Nanobody mutations against a YqcC-like domain

The binder, a nanobody, covers a surface of a YqcC-like domain-containing protein made of helices and their neighboring loops. Leucines, prolines and aromatic rings lie there among charged side chains.

Target sequence: MNTENQVRQILEDIEQAMRDEKLWHATPPEAEAFESKEPFSVDTMSAEQWLQWVLVPRMYALLEAQAPLPTRFAITPYFEVAMPEALRLLSQLQRLDDLLNIED

Starting nanobody: EVQLQASGGGLVQPGGSLRLSCAASGIVFFFADVSWYRQAPGKQREVVATITMTDIINYQDSVEGRFTISRDMAKNTVYLQMNSLKPEDTAVYFCNARDDLRGGKEYWGQGTQVTVSS

Backbone model:
């Protein structure tokens, strides 16, 4: 299985973990929330909102375009602080980090 | 390592056009805020145009309507299309990226010279 297919599988597992832990919601943030200039939109979004409405859609967009995927990728620490009890989700985020946290 | 490569500068007459490119490795611009800055001799470096990772675009007043910033996701490249160039646009142009996935860490490219003279 190539890296792109592995990323797709992990993104599906992230969605499922978020649903299982009641972190996945139908309603997006207000449009102004997407105008944040802070990392992880920390001033306008919760960690789960940023994951669902920014990270996941943009990863799929990269895959659809066959564009370069991030390297030296490490997002799990942010979520360990923000939601330390979301163990299923953290496990999937660690899988993503491990897959993409490589030297160029 | 993160590398930003700016290119596309040159000598052009007033009213002419140039397209600058900033290509990246080690960082994915789709998760970064990317800006073009310029610095004329003896002047402070100033921001010219910014495109955020969520596609919010801002321009310096003096270039709005003449310059267009855009991003090509597949090539991991940001462009600055510069039209209706004026002598006051003469400067070294730099690209800057703030990597959201790395807590907003900034990276700078080498400059590319733009010279507008009759």
């Amino acid at each position: 299985m190539n890296t792109e297919n592995q990323v797709r599988q992990i993104l599906e597992d992230i969605e499922q973990a978020m649903r299982d832990e009641k972190l996945w919601h139908a309603t997006p943030p207000e449009a102004e929330a997407f105008e944040s200039k802070e990392p992880f939109s920390v001033d306008t979004m919760s960690a789960e909102q940023w994951l669902q409405w920014v990270l996941v859609p943009r990863m799929y967009a990269l895959l659809e375009a066959q564009a370069p995927l991030p390297t030296r990728f490490a997002i799990t620490p942010y979520f360990e602080v923000a939601m330390p009890e979301a163990l299923r989700l953290l496990s999937q985020l660690q899988r993503l980090d491990d897959l993409l946290n490589i030297e160029d | 390592e993160v590398q930003l490569q700016a290119s596309g500068g040159g000598l052009v007459q007033p009213g002419g056009s140039l397209r600058l490119s900033c290509a990246a490795s080690g960082i994915v611009f789709f998760f970064a805020d990317v800006s073009w800055y310029r610095q004329a001799p003896g002047k402070q470096r100033e921001v010219v145009a910014t495109i955020t990772m969520t596609d919010i675009i801002n321009y310096q007043d003096s270039v709005e309507g003449r310059f267009t910033i855009s991003r090509d996701m597949a090539k991991n490249t940001v462009y600055l299309q510069m039209n209706s160039l004026k002598p006051e646009d003469t400067a070294v142009y730099f690209c800057n990226a703030r990597d959201d996935l790395r807590g907003g860490k900034e990276y700078w490219g080498q400059g590319t010279q733009v010279t507008v003279s009759s």

Numbering runs sequentially along each chain, with no antibody scheme. All structures and effects on binding described here come from calculation, not experiment. Each design is made from, and compared with, the best so far, called the baseline. Mutations always refer to the binder.

Design 1 is F31L+I56R. In CDR1, F31 lies against target L55, R58, M59, L62 and P70, while I56 in CDR2 touches target E35. The pair is predicted to improve binding greatly and becomes the baseline. L31 keeps only target L62 and P70, and R56 stays beside E35. Binder V28 now reaches target L69, binder T54 reaches target V54, and binder D55 forms a salt bridge with target R58. A smaller residue at 31 may let the loops settle, and arginine suits an acidic neighbor, but the two effects cannot be separated.

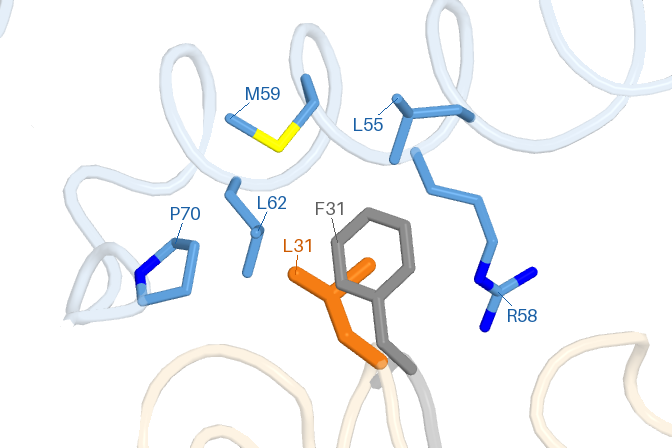
F31L beside target L55, R58, M59, L62 and P70, with the old side chain gray, the new one orange and target residues blue. The close-ups each come from a single predicted structure, whose polar contacts are dashed; the text goes by what most predictions agree on, which may be fewer bonds.

Design 2, V28P+L31M, changes two CDR1 residues that share target L62 and P70, with V28 also touching L69. It ranks far worse, and the calculation finds no reliable placement for the binder. Proline may distort the loop, or flexible methionine may fit less snugly than leucine.

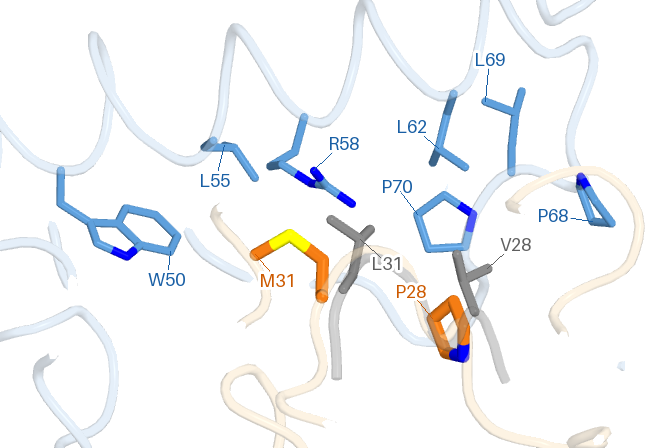
V28P+L31M near target L55, L62, L69 and P70.

Design 3 is F30V+R98L. F30 rests on target R58, A61 and L62 and hydrogen bonds to R58 through its backbone; R98, in CDR3, only grazes target K37. Predicted affinity is much lower. No dependable complex emerges. Losing the well-embedded ring seems the likelier cause, though this pair cannot establish it.

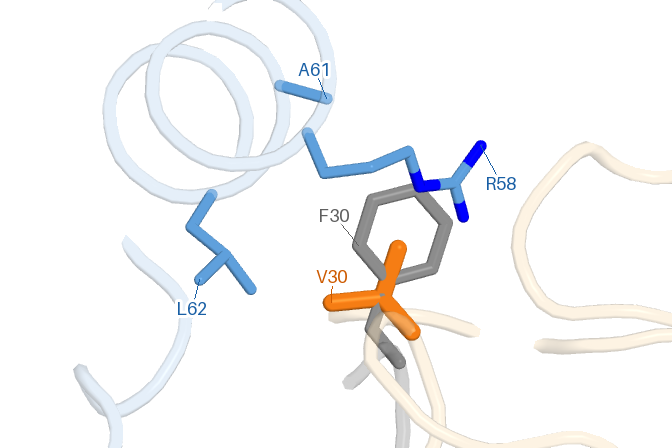
F30V with target R58, A61 and L62.

Design 4 makes the CDR3 mutation R102K. The arginine hydrogen bonds to the backbone and side chain of target T71, leans on R72 and forms a salt bridge with target D104. The calculation strongly disfavors lysine and leaves the binding mode uncertain. Since the charge is preserved, arginine's reach and its flat guanidinium group, which can donate in several directions, probably matter.

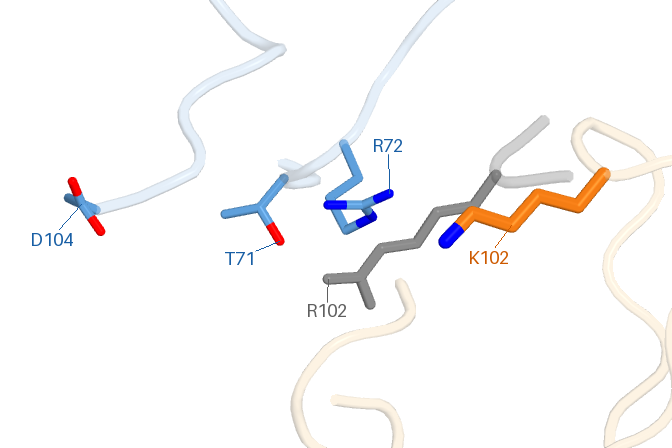
R102K with target T71, R72 and D104.

Design 5, F30T, replaces the ring lying over target R58, A61 and L62. It is predicted to impair binding severely, with no convincing docked arrangement. Threonine still has a backbone to offer R58, so the missing broad, nonpolar side chain is the probable cause.

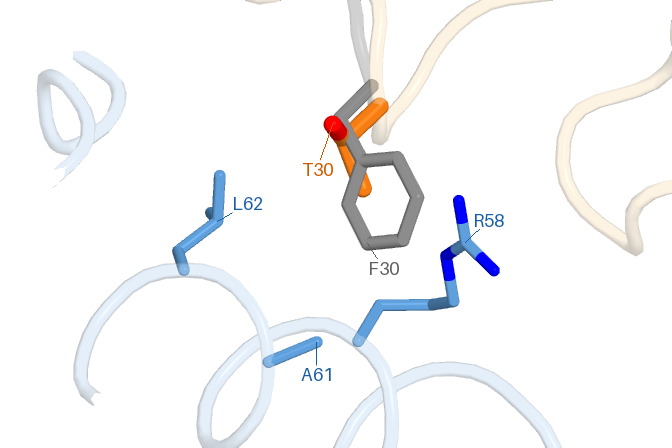
F30T with target R58, A61 and L62.

Design 6 is V28T, at the valine nestled among target L62, L69 and P70. This design ranks far below the baseline. T28 retains only P70. Binder L31 loses target L62 and P70, while binder F30 shifts from target A61 toward M59 and P70. Threonine is shaped much like valine, so placing a hydroxyl in this greasy patch is probably what unsettles CDR1.

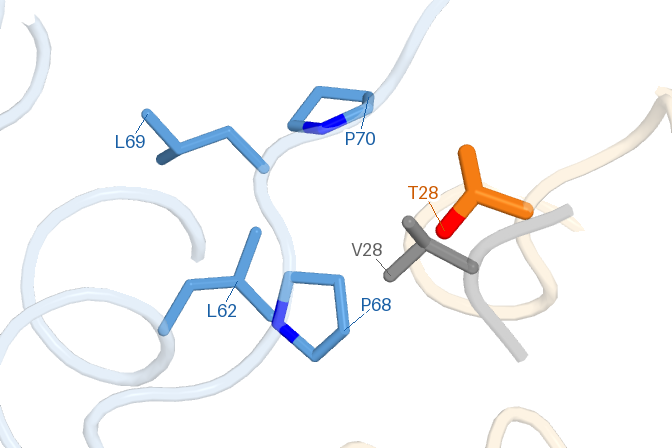
V28T among target L62, P68, L69 and P70.

Design 7 makes the reverse chemical exchange in CDR2, T54V. The threonine hydrogen bonds to the backbone of target F34 and touches target V54. Predicted affinity is lower. The valine contacts both target residues but cannot make the hydrogen bond, and the added nonpolar contact apparently does not compensate.

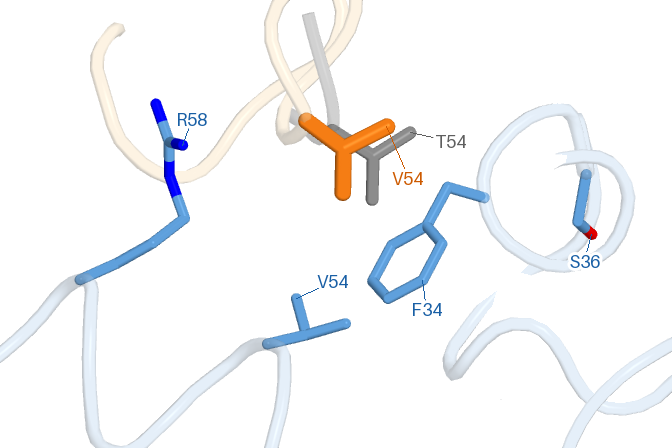
T54V with target F34, S36, V54 and R58.

Design 8, F30K, puts lysine where the ring meets target R58, A61 and L62. It is heavily disfavored by the calculation, which cannot place the binder with confidence. Lysine is long but has no flat face, and its charge would probably be unwelcome beside R58.

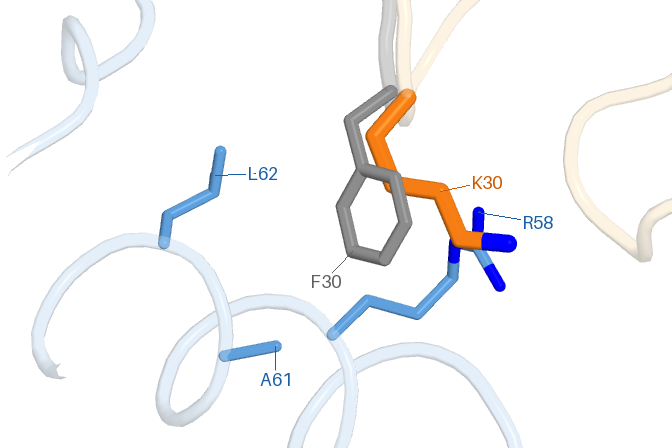
F30K laid onto the baseline's pose, with target R58, A61 and L62.

Design 9 is M53I. This CDR2 methionine touches target W50 and R58, and its backbone hydrogen bonds to R58. The mutation is predicted to improve binding and is carried into the baseline. I53 keeps the R58 interactions and trades W50 for target V54, while binder R98 gains a hydrogen bond to the backbone of target K37. The stiffer, branched side chain may fit better against the helix.

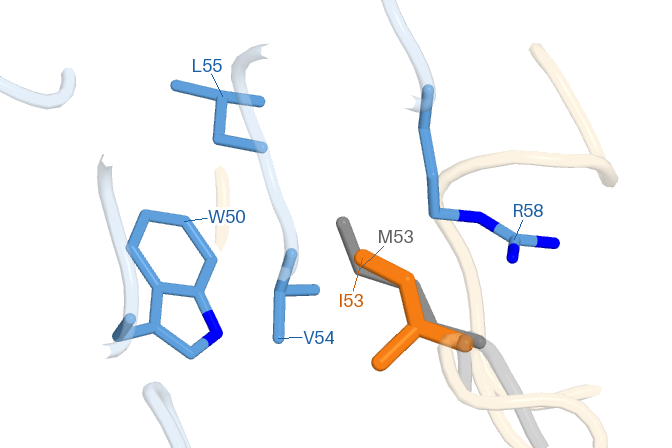
M53I with target W50, V54, L55 and R58.

Design 10 tests R98L alone, now that the arginine bonds to the backbone of target K37. It ranks worse. L98 makes no lasting contact with the target, and binder L101 loses target F40. The arginine likely helps tether CDR3 to this loop, a job leucine has no side-chain donor for.

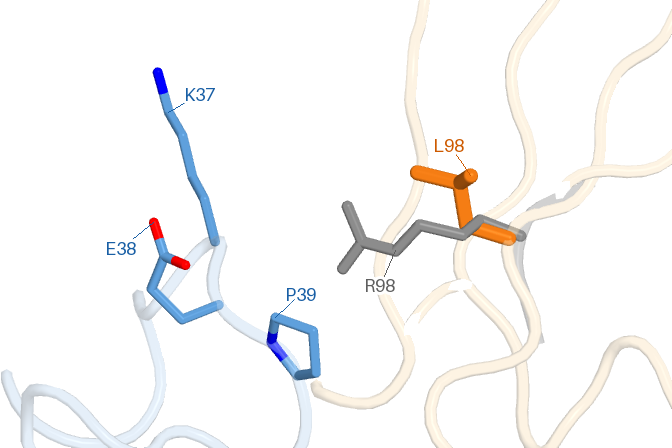
R98L with target K37, E38 and P39.

Design 11 combines G26N+F30Q. G26, in CDR1, only brushes target T71 and D104, whereas F30 covers target R58, A61 and L62. Predicted affinity falls sharply, and no trustworthy complex is found. Earlier results at position 30 point toward the lost ring, although asparagine could also disturb a backbone shape that needs glycine.

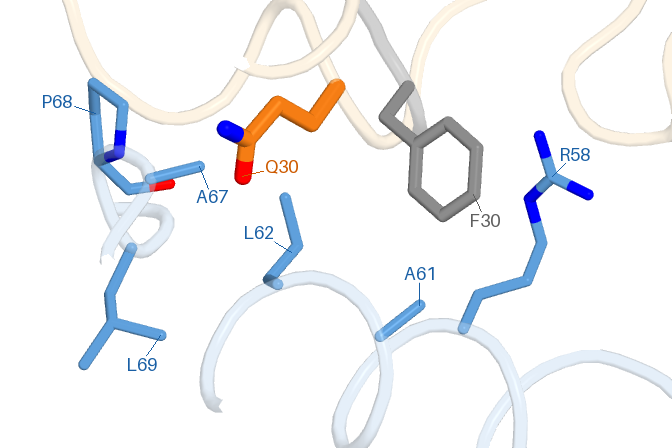
F30Q laid onto the baseline's pose, with target R58, A61, L62 and L69.

Design 12 is I53V+R102K. I53 sits against target V54 and R58; in this baseline, R102 lies along target R72 despite their like charges. The design ranks much worse, with its position on the target unresolved. R102K was enough to do this in design 4, so little can be learned about valine at 53.

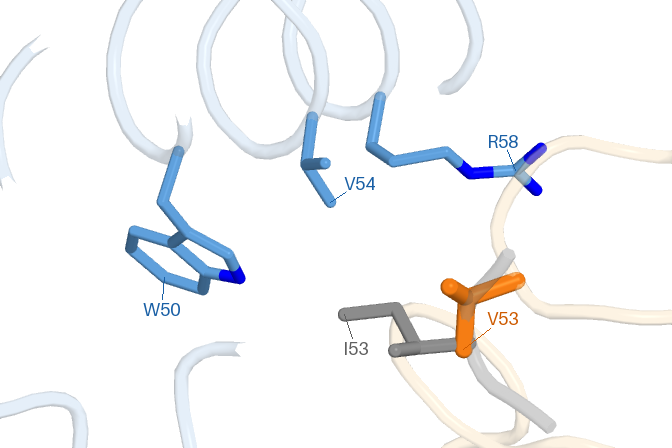
I53V with target W50, V54 and R58.

Design 13 is F30I+T54M. F30 spans target R58, A61 and L62, and T54 touches target F34 and V54 while bonding to the F34 backbone. The pair is predicted to impair binding greatly and yields no credible pose. It removes both an aromatic ring and a hydrogen-bonding hydroxyl, and either loss could contribute.

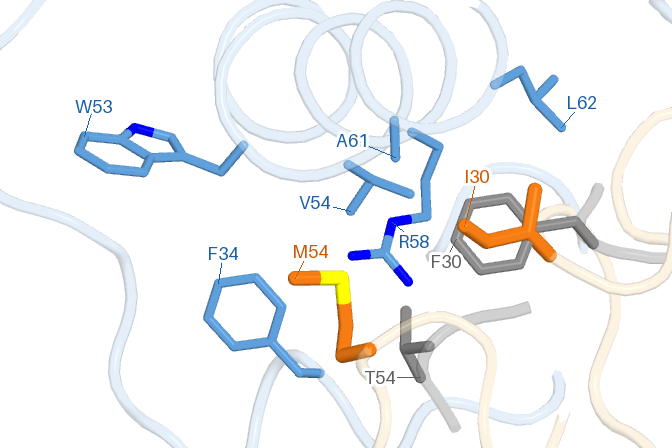
F30I+T54M with target F34, V54, R58, A61 and L62.

Design 14, F30W+L101S, changes the ring over target R58, A61 and L62 together with a CDR3 leucine. That leucine touches target F40, W50, F73 and I75 and pairs its backbone with that of target A74. The calculation strongly favors this design, and it becomes the baseline. W30 keeps the phenylalanine's contacts and adds a hydrogen bond to the R58 backbone, presumably through its indole NH. S101 retains only F73 and the A74 pairing. Binder G26 gains a backbone hydrogen bond to target T71, binder L31 reaches target M59, and binder R56 reaches target F34. Tryptophan may anchor CDR1 better while serine gives CDR3 room, but neither is tested alone.

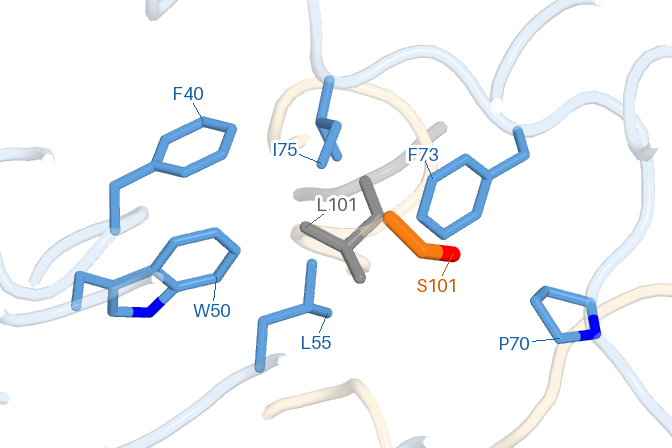
L101S with target F40, W50, F73 and I75.

Design 15 is V28I+W30F. V28 fits among target L62, L69 and P70, and W30 lies over target R58, A61 and L62, bonding to the R58 backbone. Predicted affinity is far lower, and the docking becomes unreliable. Phenylalanine served in earlier baselines, so isoleucine may crowd position 28, or the indole may be needed once position 101 is serine.

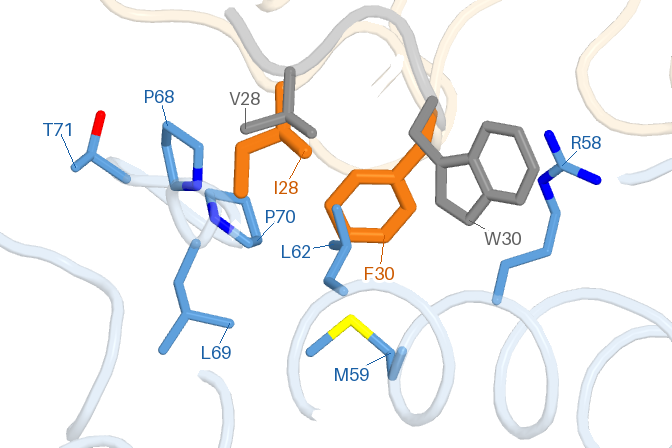
V28I+W30F laid onto the baseline's pose, with target R58, L62, L69 and P70.

Design 16 is T54Y+G103L. T54 contacts target F34 and V54 and bonds to the F34 backbone; G103, in CDR3, pairs its backbone with target A74. The ranking is essentially unchanged, and the baseline stays. Y54 keeps both neighbors but hydrogen bonds to target S41 instead. L103 gives up the backbone pairing and lies against target F40, A74, I75 and P77. In CDR1, V28 loses target L62 and L31 loses target M59. Gains and losses may cancel, with the tyrosine hydroxyl supplying a polar link that valine could not.

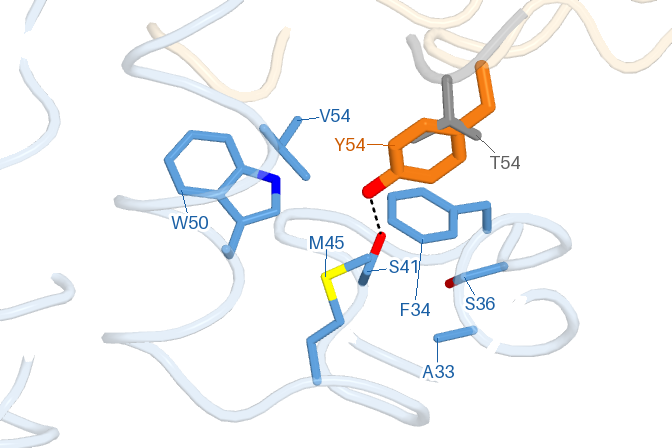
T54Y with target F34, S36, S41, W50 and V54.

Design 17 is G103L+G104S. G103 has its backbone bond to target A74, and binder G104 only skims target P39 and F40. Predicted binding is about the same, so neither mutation is kept. L103 touches target F40, A74 and P77, and S104 meets target P39, while the A74 bond and binder R98's contact with target E38 disappear. The added bulk seems to exchange one set of interactions for another of similar worth.

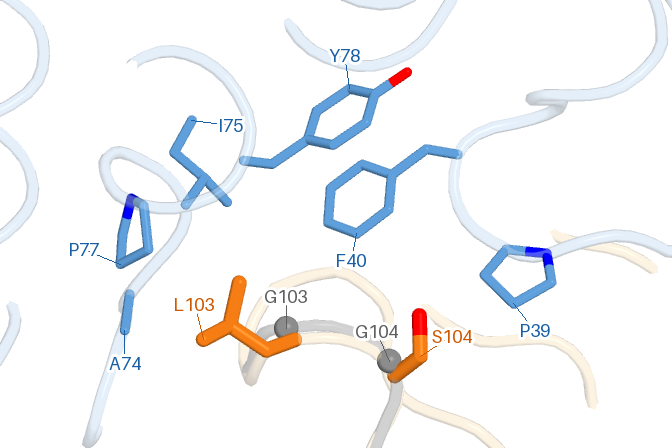
G103L+G104S with target P39, F40, A74, I75 and P77.

The best design overall is design 14, which carries F30W+F31L+M53I+I56R+L101S. It ranks far better than the start, and its interface is predicted with confidence.

Final nanobody: EVQLQASGGGLVQPGGSLRLSCAASGIVFWLADVSWYRQAPGKQREVVATITITDRINYQDSVEGRFTISRDMAKNTVYLQMNSLKPEDTAVYFCNARDDSRGGKEYWGQGTQVTVSS

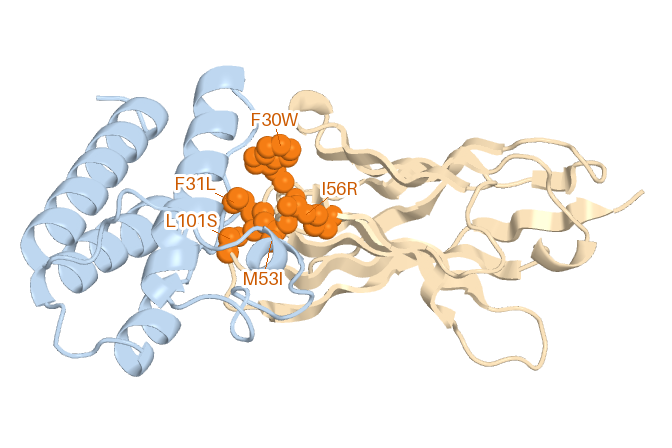
The final complex, with the target pale blue, the binder pale orange and side chains that differ from the start as orange spheres.

On this target, the predictions favor a large aromatic residue at binder position 30, lying over target R58, A61 and L62, with tryptophan in the best design. Beside it, compact nonpolar residues, valine at 28 and leucine at 31, cover the patch around target L62 and P70. In CDR2 they favor isoleucine over methionine at 53 and a hydrogen-bonding side chain at 54. Binder D55 and R56 complement target R58 and E35 with salt bridges in the final model.

In CDR3, the calculation prefers arginine at 98, reaching the backbone of target K37 and E38, and at 102, against target T71 and R72. Binder D100 bonds to the backbone of target F40, though it is never varied. Position 101 can be small, at least alongside W30, and added bulk at 103 and 104 brings no predicted gain in the combinations tried. The changes the predictions argue against are nonaromatic residues at 30, a polar residue at 28, valine at 54, leucine at 98 and even the charge-preserving lysine at 102.